User: A tyrosine sits in a loop of the binding site on this target, a DUF1795 domain-containing protein from Bacteroidota. I have a 91-residue minibinder to set against it.

The target sequence is: MKNTVILFILACSYSLVSAQNGEWNTMRDVDKNYRIDFPATPQASNEDVPTDLGPVTMFMYMLDLSTDQSAKNIIYMTAFSEYPASGADYKDESLQQSMLDGSVDGAVKNVNGTLVSVEKIKFNGFNGRFAKVSIYNDSYLIFLKNILVDNKLYFIQVITTPEHDNNADLKRFFNSFDLLKTQ

The starting binder is: MSLEAAKRRIIVIRFRAFNFIGPGLSARGLSPEKIEKAEEKFREFFNENLDKYFKKAEEAEDDDEKAEEVVEEFEDEARKAKAEILDEFLK

Co-folded model of the target and the binder:
């Protein structure tokens, strides 16, 4: 009970050290088939997440810049989940849209936020969502880009402030996401 | 740490703490209904405490060490609240 939880929290806290201005790092995850550029080295983690299709493991990369006063974006995060391949028709448009709607609603609920906007997007022909969420009386903003590739759900997320809405680093992060193999 | 840094840290603590309670309970086999109840209790903790700790950070004024203590106190209280909720729902 106590040692496992404590070690995980302590490991996360030691990652605050080195954002290098102007030198972004390409993170490549071959097993999860994607790349994205972070402004410094992110920390990897994973958690089991309950879903309507059963529990799945969410694999995350997170960069926490909350103590860096020069940073416009407080958090950069990616996450990846793979749903069970059997038992559902992941080519079904209605299922895809329902999964994407659920992913946005879940994120909003998890932070007790207010959905400011959400739009349907396409990424390499795949369905997705781009959403803007406000939290704590519009003190902070979360931007979400969720992309569904068959049974795989990609989450790209940034936390910032209204003062820094649409900043160049935020755009660079979202624009740097790509799949390693086009399917 | 500065006041702005302390407030940003308080927000990140809220973000991180919430993201870890649901997955831990799901891994232990709790029903979705019980997981939702546990998450609701944790949201209530943050609804009751976030403004309090923002105010405590503001009351530290220019004392960077006191601001750091406020952030550490909030993190400890969030950790205690999580542990209490886990104990309640995993009995």
């Amino acid at each position: 009970m106590k040692n496992t939880v404590i070690l995980f929290i302590l490991a996360c806290s030691y990652s605050l050290v080195s954002a290098q201005n102007g030198e972004w790092n390409t993170m490549r995850d071959v097993d999860k088939n994607y790349r994205i550029d972070f402004p410094a080295t992110p920390q990897a983690s994973n958690e089991d997440v309950p879903t309507d299709l059963g529990p799945v493991t969410m694999f995350m990369y997170m960069l926490d810049l909350s103590t860096d006063q020069s940073a416009k974006n407080i958090i950069y995060m990616t996450a990846f989940s793979e749903y069970p391949a059997s038992g559902a028709d992941y080519k079904d448009e209605s299922l895809q849209q329902s999964m994407l709607d659920g992913s946005v609603d879940g994120a909003v609920k998890n932070v007790n936020g207010t959905l400011v906007s959400v739009e349907k997007i396409k990424f390499n022909g795949f369905n997705g969502r781009f959403a803007k969420v406000s939290i704590y009386n519009d003190s902070y903003l979360i931007f979400l880009k969720n992309i569904l590739v068959d049974n795989k759900l990609y989450f790209i997320q940034v936390i910032t402030t209204p003062e820094h809405d649409n900043n160049a680093d935020l755009k660079r992060f979202f624009n740097s996401f790509d799949l390693l193999k086009t399917q | 740490m500065s006041l702005e840094a302390a407030k940003r840290r308080i927000i990140v603590i809220r973000f991180r703490a919430f993201n870890f309670i649901g997955p831990g309970l799901s891994a232990r086999g709790l029903s979705p209904e019980k997981i939702e109840k546990a998450e609701e209790k944790f949201r209530e903790f943050f609804n009751e405490n976030l403004d309090k700790y923002f105010k405590k950070a503001e009351e530290a004024e220019d004392d960077d060490e006191k601001a750091e203590e406020v952030v550490e106190e909030f993190e400890d209280e969030a950790r205690k609240a999580k542990a209490e909720i886990l104990d309640e729902f995993l009995k």

How does the binder sit?

Reply: Every structure and binding verdict here comes from computation, not experiment. The binder's first helix lies against the target's strands and the loop around S66. Its short second helix lies near target P50, and its third reaches target K109 and that tyrosine, Y136.

User: With R14H, does the binder hold the target more or less avidly?

Reply: About equally avidly, by prediction. R14, in the first helix, hydrogen bonds to the backbone of target N110. The shorter histidine only grazes target N110 and V111, and the pose shifts, so that bond seems dispensable. The starting sequence remains the best design so far.

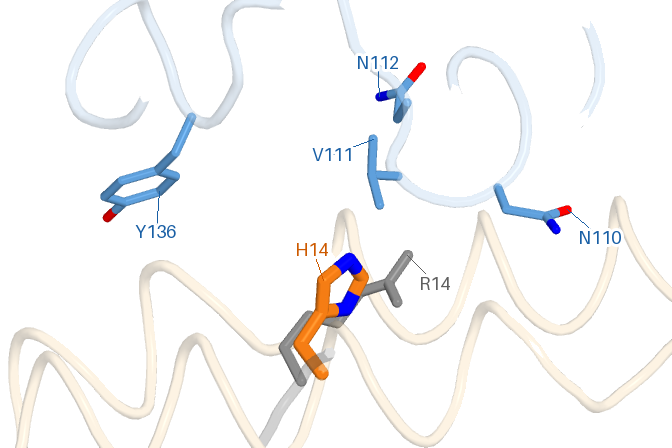
R14H beside target N110, V111 and N112, with the old side chain gray, the new one orange and target residues blue. Throughout, dashed lines are the polar contacts of just the one model drawn; the text counts only contacts that most of the models share.

User: Is E4K+R8Y+F18H a better binder than the best design so far?

Reply: No, it is predicted to be poorer, with no reliable pose. R8, in the first helix, hydrogen bonds to the backbone of target L65, S66, D68 and A71, a network tyrosine could hardly reproduce. That is a plausible cause, but the mutant also changes loop residue F18, which rests on target N110, and E4, which has no lasting contact.

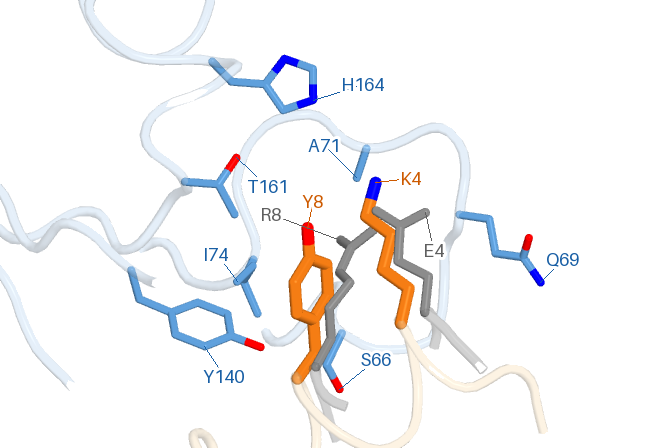
R8Y and E4K with target S66, Q69, A71, I74 and Y140.

User: Is R9I a poorer binder?

Reply: Yes, the prediction is poorer, and the placement becomes uncertain. R9, in the first helix, forms a salt bridge with target D64. Isoleucine has neither the charge nor the reach, which suggests this spot suits a long polar side chain.

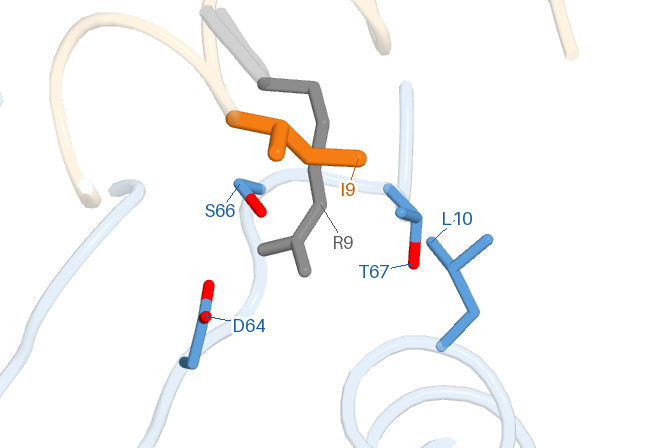
R9I with target D64, S66 and T67.

User: If I introduce V12W, does binding go down?

Reply: Yes, predicted binding drops sharply, and no convincing pose remains. V12 nestles against target S66 and I75 from the middle of the first helix. Tryptophan is also hydrophobic, so its bulk is the likely problem.

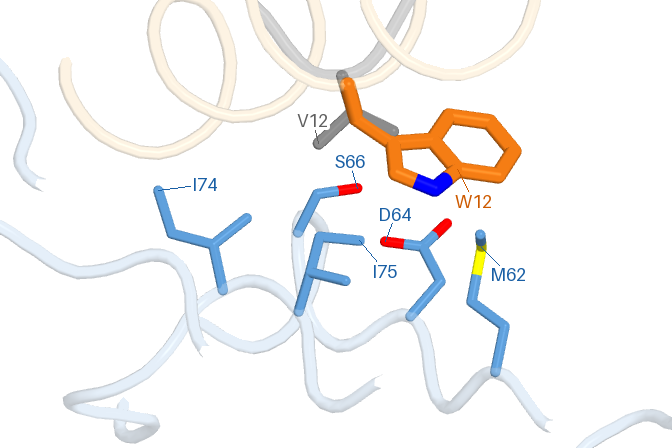
V12W among target M62, D64, S66, I74 and I75.

User: Describe the change in predicted affinity from F15R+F18H+S26F.

Reply: Predicted affinity falls steeply, without a dependable pose. F15, at the end of the first helix, sits among target M62, M77, V111, Q157 and I159. Burying a charge in that largely oily pocket is probably costly. However, F18 on target N110 and S26 on target P50 change too, so the blame cannot be assigned.

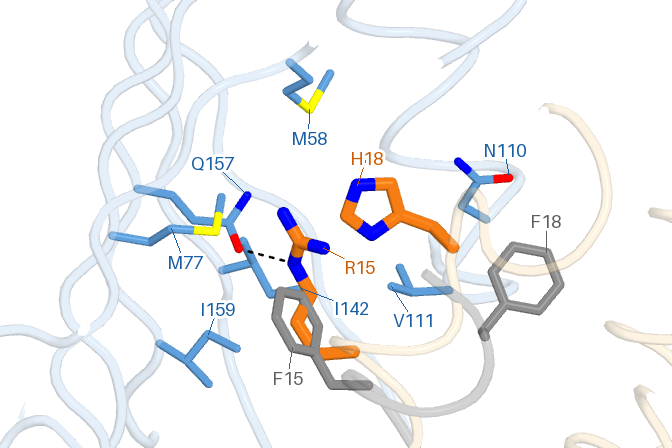
F15R and F18H with target M77, N110, V111, Q157 and I159.

User: Does R16G make the binder less sticky?

Reply: No, it is modelled as about equally sticky, so it is not kept. R16, in the loop after the first helix, loses its salt bridge to target D64, while glycine makes a backbone hydrogen bond with target I9. In the shifted pose, binder F15 gains target I135 and R43 gains target N110, but F18 and S26 lose their contacts. These changes may cancel out.

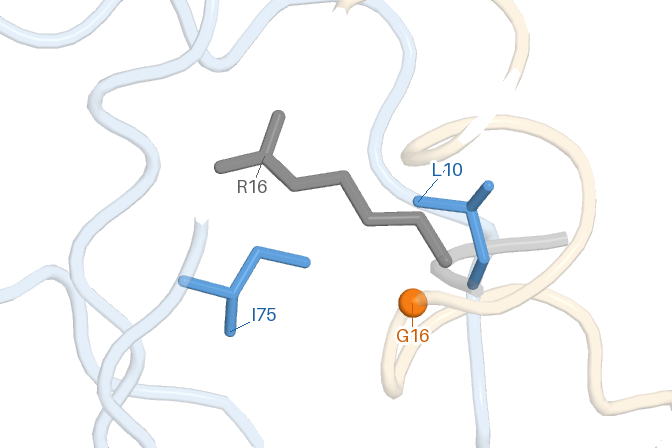
R16G near target L10 and I75, with the old binder laid onto the new pose.

User: Does A5G bind more or less avidly?

Reply: About equally avidly in the prediction, and it is set aside. A5, early in the first helix, only brushes target S66 and Q69, and glycine still brushes S66. The pose shifts and binder S26 leaves target P50, but the methyl group apparently contributes little.

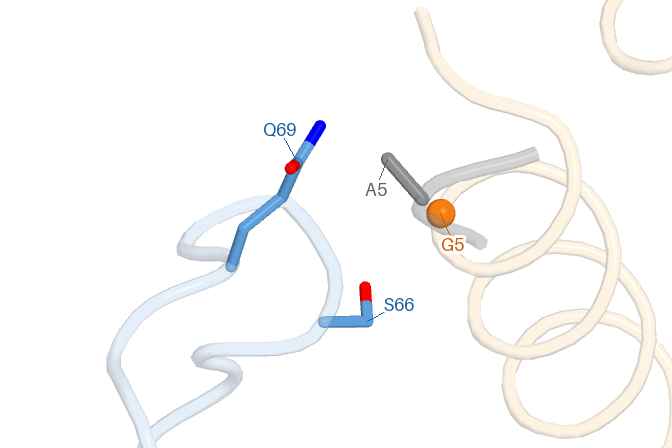
A5G beside target S66 and Q69.

User: Is K7A+I11G+S26W a better binder?

Reply: No, it is predicted to be far poorer, with no settled pose. In the first helix, K7 hardly meets target Y140, but I11 packs against it. Glycine removes that packing and may weaken the helix, while tryptophan at 26 may crowd target P50. Either could explain the loss.

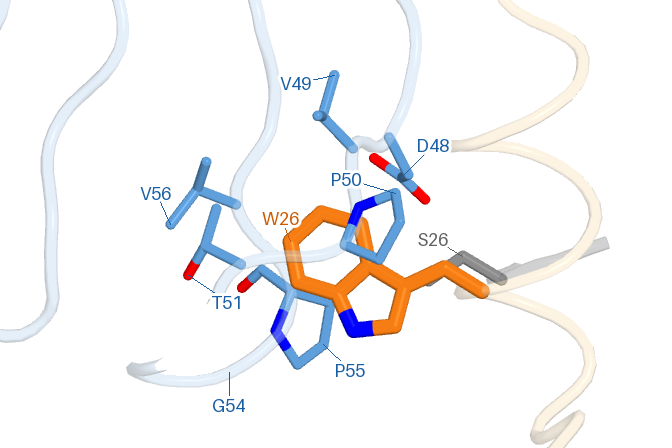
S26W near target D48, V49, P50 and P55, with the mutant laid onto the earlier design's pose.

User: Is E75L a poorer binder?

Reply: No, it is computed to be roughly equivalent and is not adopted. This position in the fourth helix makes no lasting target contact as either glutamate or leucine.

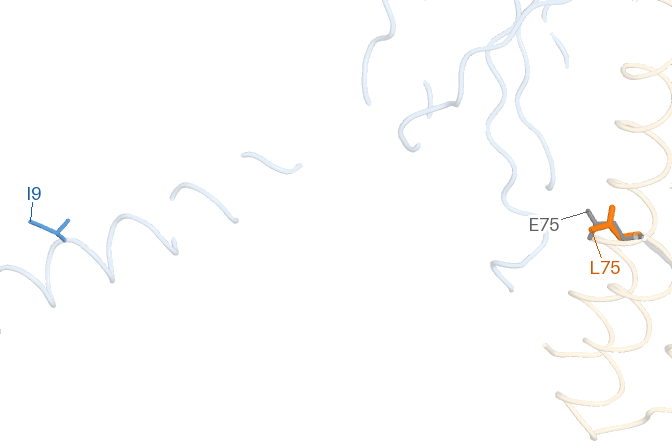
E75L with target I9.

User: If I introduce R9E+F15H+D87M, does binding go down?

Reply: Yes, predicted binding drops a long way, and no pose is trustworthy. R9E puts a negative charge where arginine pairs with target D64, and F15H puts a polar ring in the hydrophobic pocket. Both look unfavorable, though neither is isolated. D87, in the fourth helix, has no stable contact to lose.

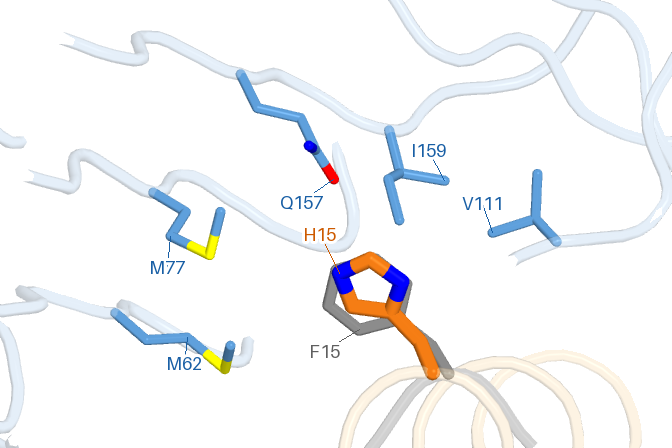
F15H among target M62, M77, V111, Q157 and I159.

User: What happens to predicted affinity with V12I+F15Q+G22N?

Reply: Predicted affinity falls, and the binder cannot be placed with confidence. Isoleucine adds bulk against target S66 and I75, glutamine replaces the pocket's aromatic ring with an amide, and asparagine adds a side chain where G22 skims target P50. The polar replacements for F15 all accompany losses, though always alongside other substitutions.

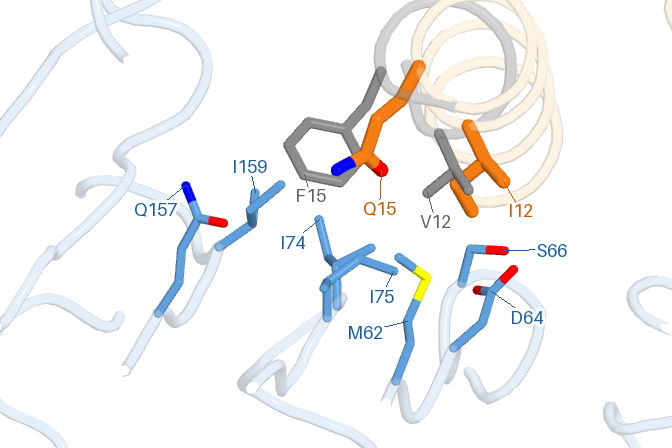
F15Q and V12I with target M62, S66, I75 and I159, the mutant laid onto the earlier design's pose.

User: With S26N, does the binder become less sticky?

Reply: No, its predicted stickiness is much the same, so serine stays. Both residues lean on target P50 from the second helix, suggesting that a modest polar side chain fits here.

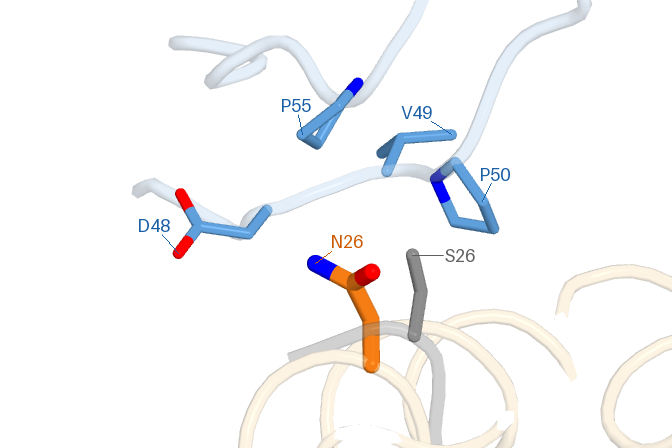
S26N beside target D48, V49, P50 and P55.

User: Does D87N bind more or less avidly?

Reply: About equally avidly, as modelled. Neither residue engages the target steadily from the fourth helix. Binder R8 loses its hydrogen bond to the backbone of target S66 at no evident cost. The starting sequence is still the best design so far.

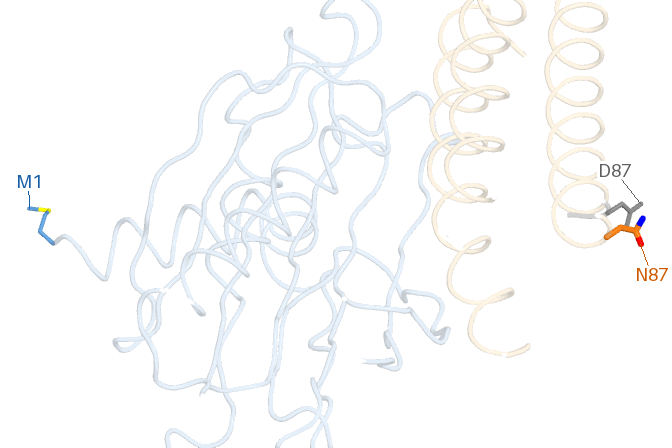
D87N with target M1.

User: Is A5T+N47K+F54M a better binder?

Reply: Yes, it is predicted to be better, and it becomes the best design so far. Where alanine only brushes the target's loop, T5 packs against target T67 and hydrogen bonds to Q69, as suits a side chain with both a methyl and a hydroxyl. In the third helix, flexible M54 reaches target Y136, which F54 does not steadily touch, while K47 gives up asparagine's hydrogen bond to target N112. Binder R43 also gains target N110, and P23 loses target D48. The new contacts probably outweigh the losses, but no single substitution can take the credit.

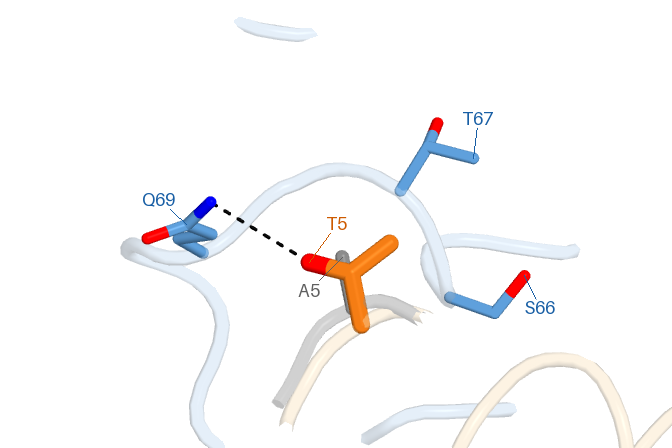
A5T beside target S66, T67 and Q69.

User: Is G24P, added to that design, a poorer binder?

Reply: No, it is predicted to be better, and it is carried forward as the best design so far. Neither residue makes lasting contact with the target. Elsewhere, binder F15 trades target M77 for V111, R16 leaves target M62, and E39 nears the similarly charged target E47. These contacts do not explain the gain. Proline may stiffen the first turn of the second helix, where glycine is floppy.

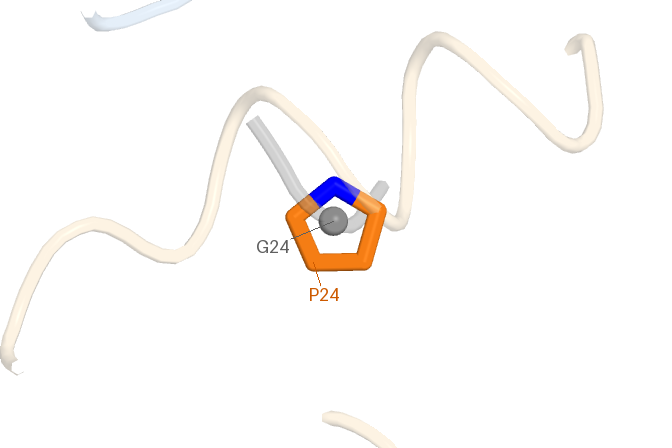
G24P, with no target residue close enough to be drawn.

User: If I introduce R8H+L25K+P32L, does binding go down?

Reply: Yes, predicted binding drops. H8 still packs on target S66 and I74 and adds packing and a backbone hydrogen bond with target Y140, but arginine's bonds to the target's loop backbone disappear. Position 25 stays out of contact, and L32, in the third helix, meets target D52 where proline meets P55.

The pose shifts, and binder V12, F15 and P23 lose target S66, V111 and E47, respectively. Binder R9 gains bonds to target D64 and S66, and F15 gains target M62, evidently without making up the difference. Losing R8 is a likely contributor, though it is not tested alone.

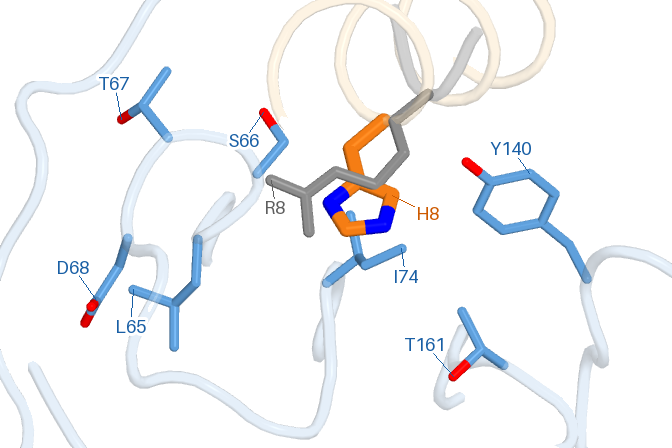
R8H with target L65, S66, D68, I74 and Y140.

User: How does predicted affinity change with I11L+R43E+D51I?

Reply: Predicted affinity falls heavily, and no credible pose emerges. Glutamate at 43 might seem a good partner for target K109, but R43 also packs on target K109 and N110 and makes a backbone hydrogen bond with N112. Further along the third helix, isoleucine cannot keep D51's hydrogen bond to target Y136, and in the first, leucine reshapes I11's fit against target I135 and Y140. Any of these could matter.

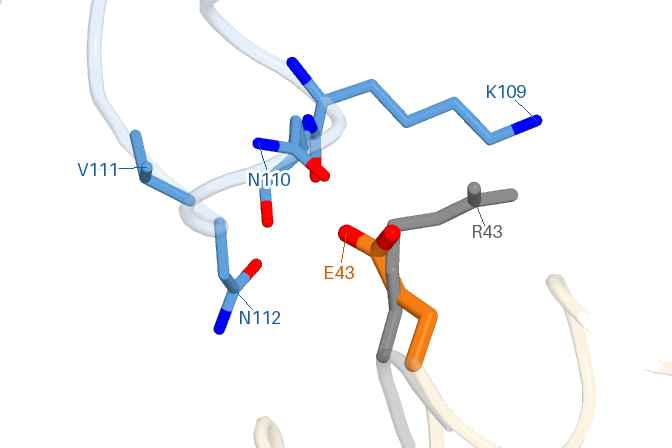
R43E beside target K109, N110, V111 and N112.

User: Which design comes out best overall?

Reply: The one carrying A5T+G24P+N47K+F54M. It is predicted to bind far better than the start, with a confidently modelled interface.

Its sequence is: MSLETAKRRIIVIRFRAFNFIGPPLSARGLSPEKIEKAEEKFREFFKENLDKYMKKAEEAEDDDEKAEEVVEEFEDEARKAKAEILDEFLK

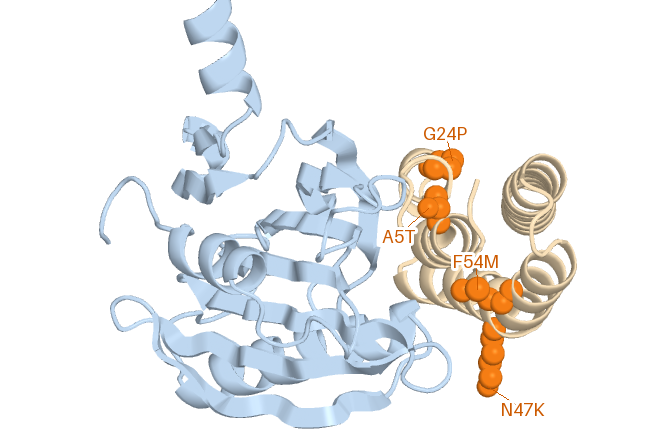
The final complex, with the target pale blue, the binder pale orange and the side chains that differ from the start as orange spheres.

User: What does this target want from a binder?

Reply: The predictions favor a first helix with arginine at 8 to bond to the backbone of the target's S66 loop, compact valine at 12 against target I75, and phenylalanine at 15 against target I75, V111 and I159. They also favor I11 on target I135 and Y140, and R9, although it ends up packing on target T67 rather than pairing with D64. The evidence is most direct for positions 9 and 12, which are changed alone.

Around that core, they favor threonine at 5 for target T67 and Q69, proline at 24, and a third helix offering D51 and M54 to target Y136, with T5 and M54 supported only as a group with K47. Positions 14, 16, 75 and 87 tolerate the substitutions tried.

They argue against bulk at 12 and isoleucine at 9 and, less certainly, against replacing R8, putting polar or charged residues at 15, or placing large aromatic rings at 26.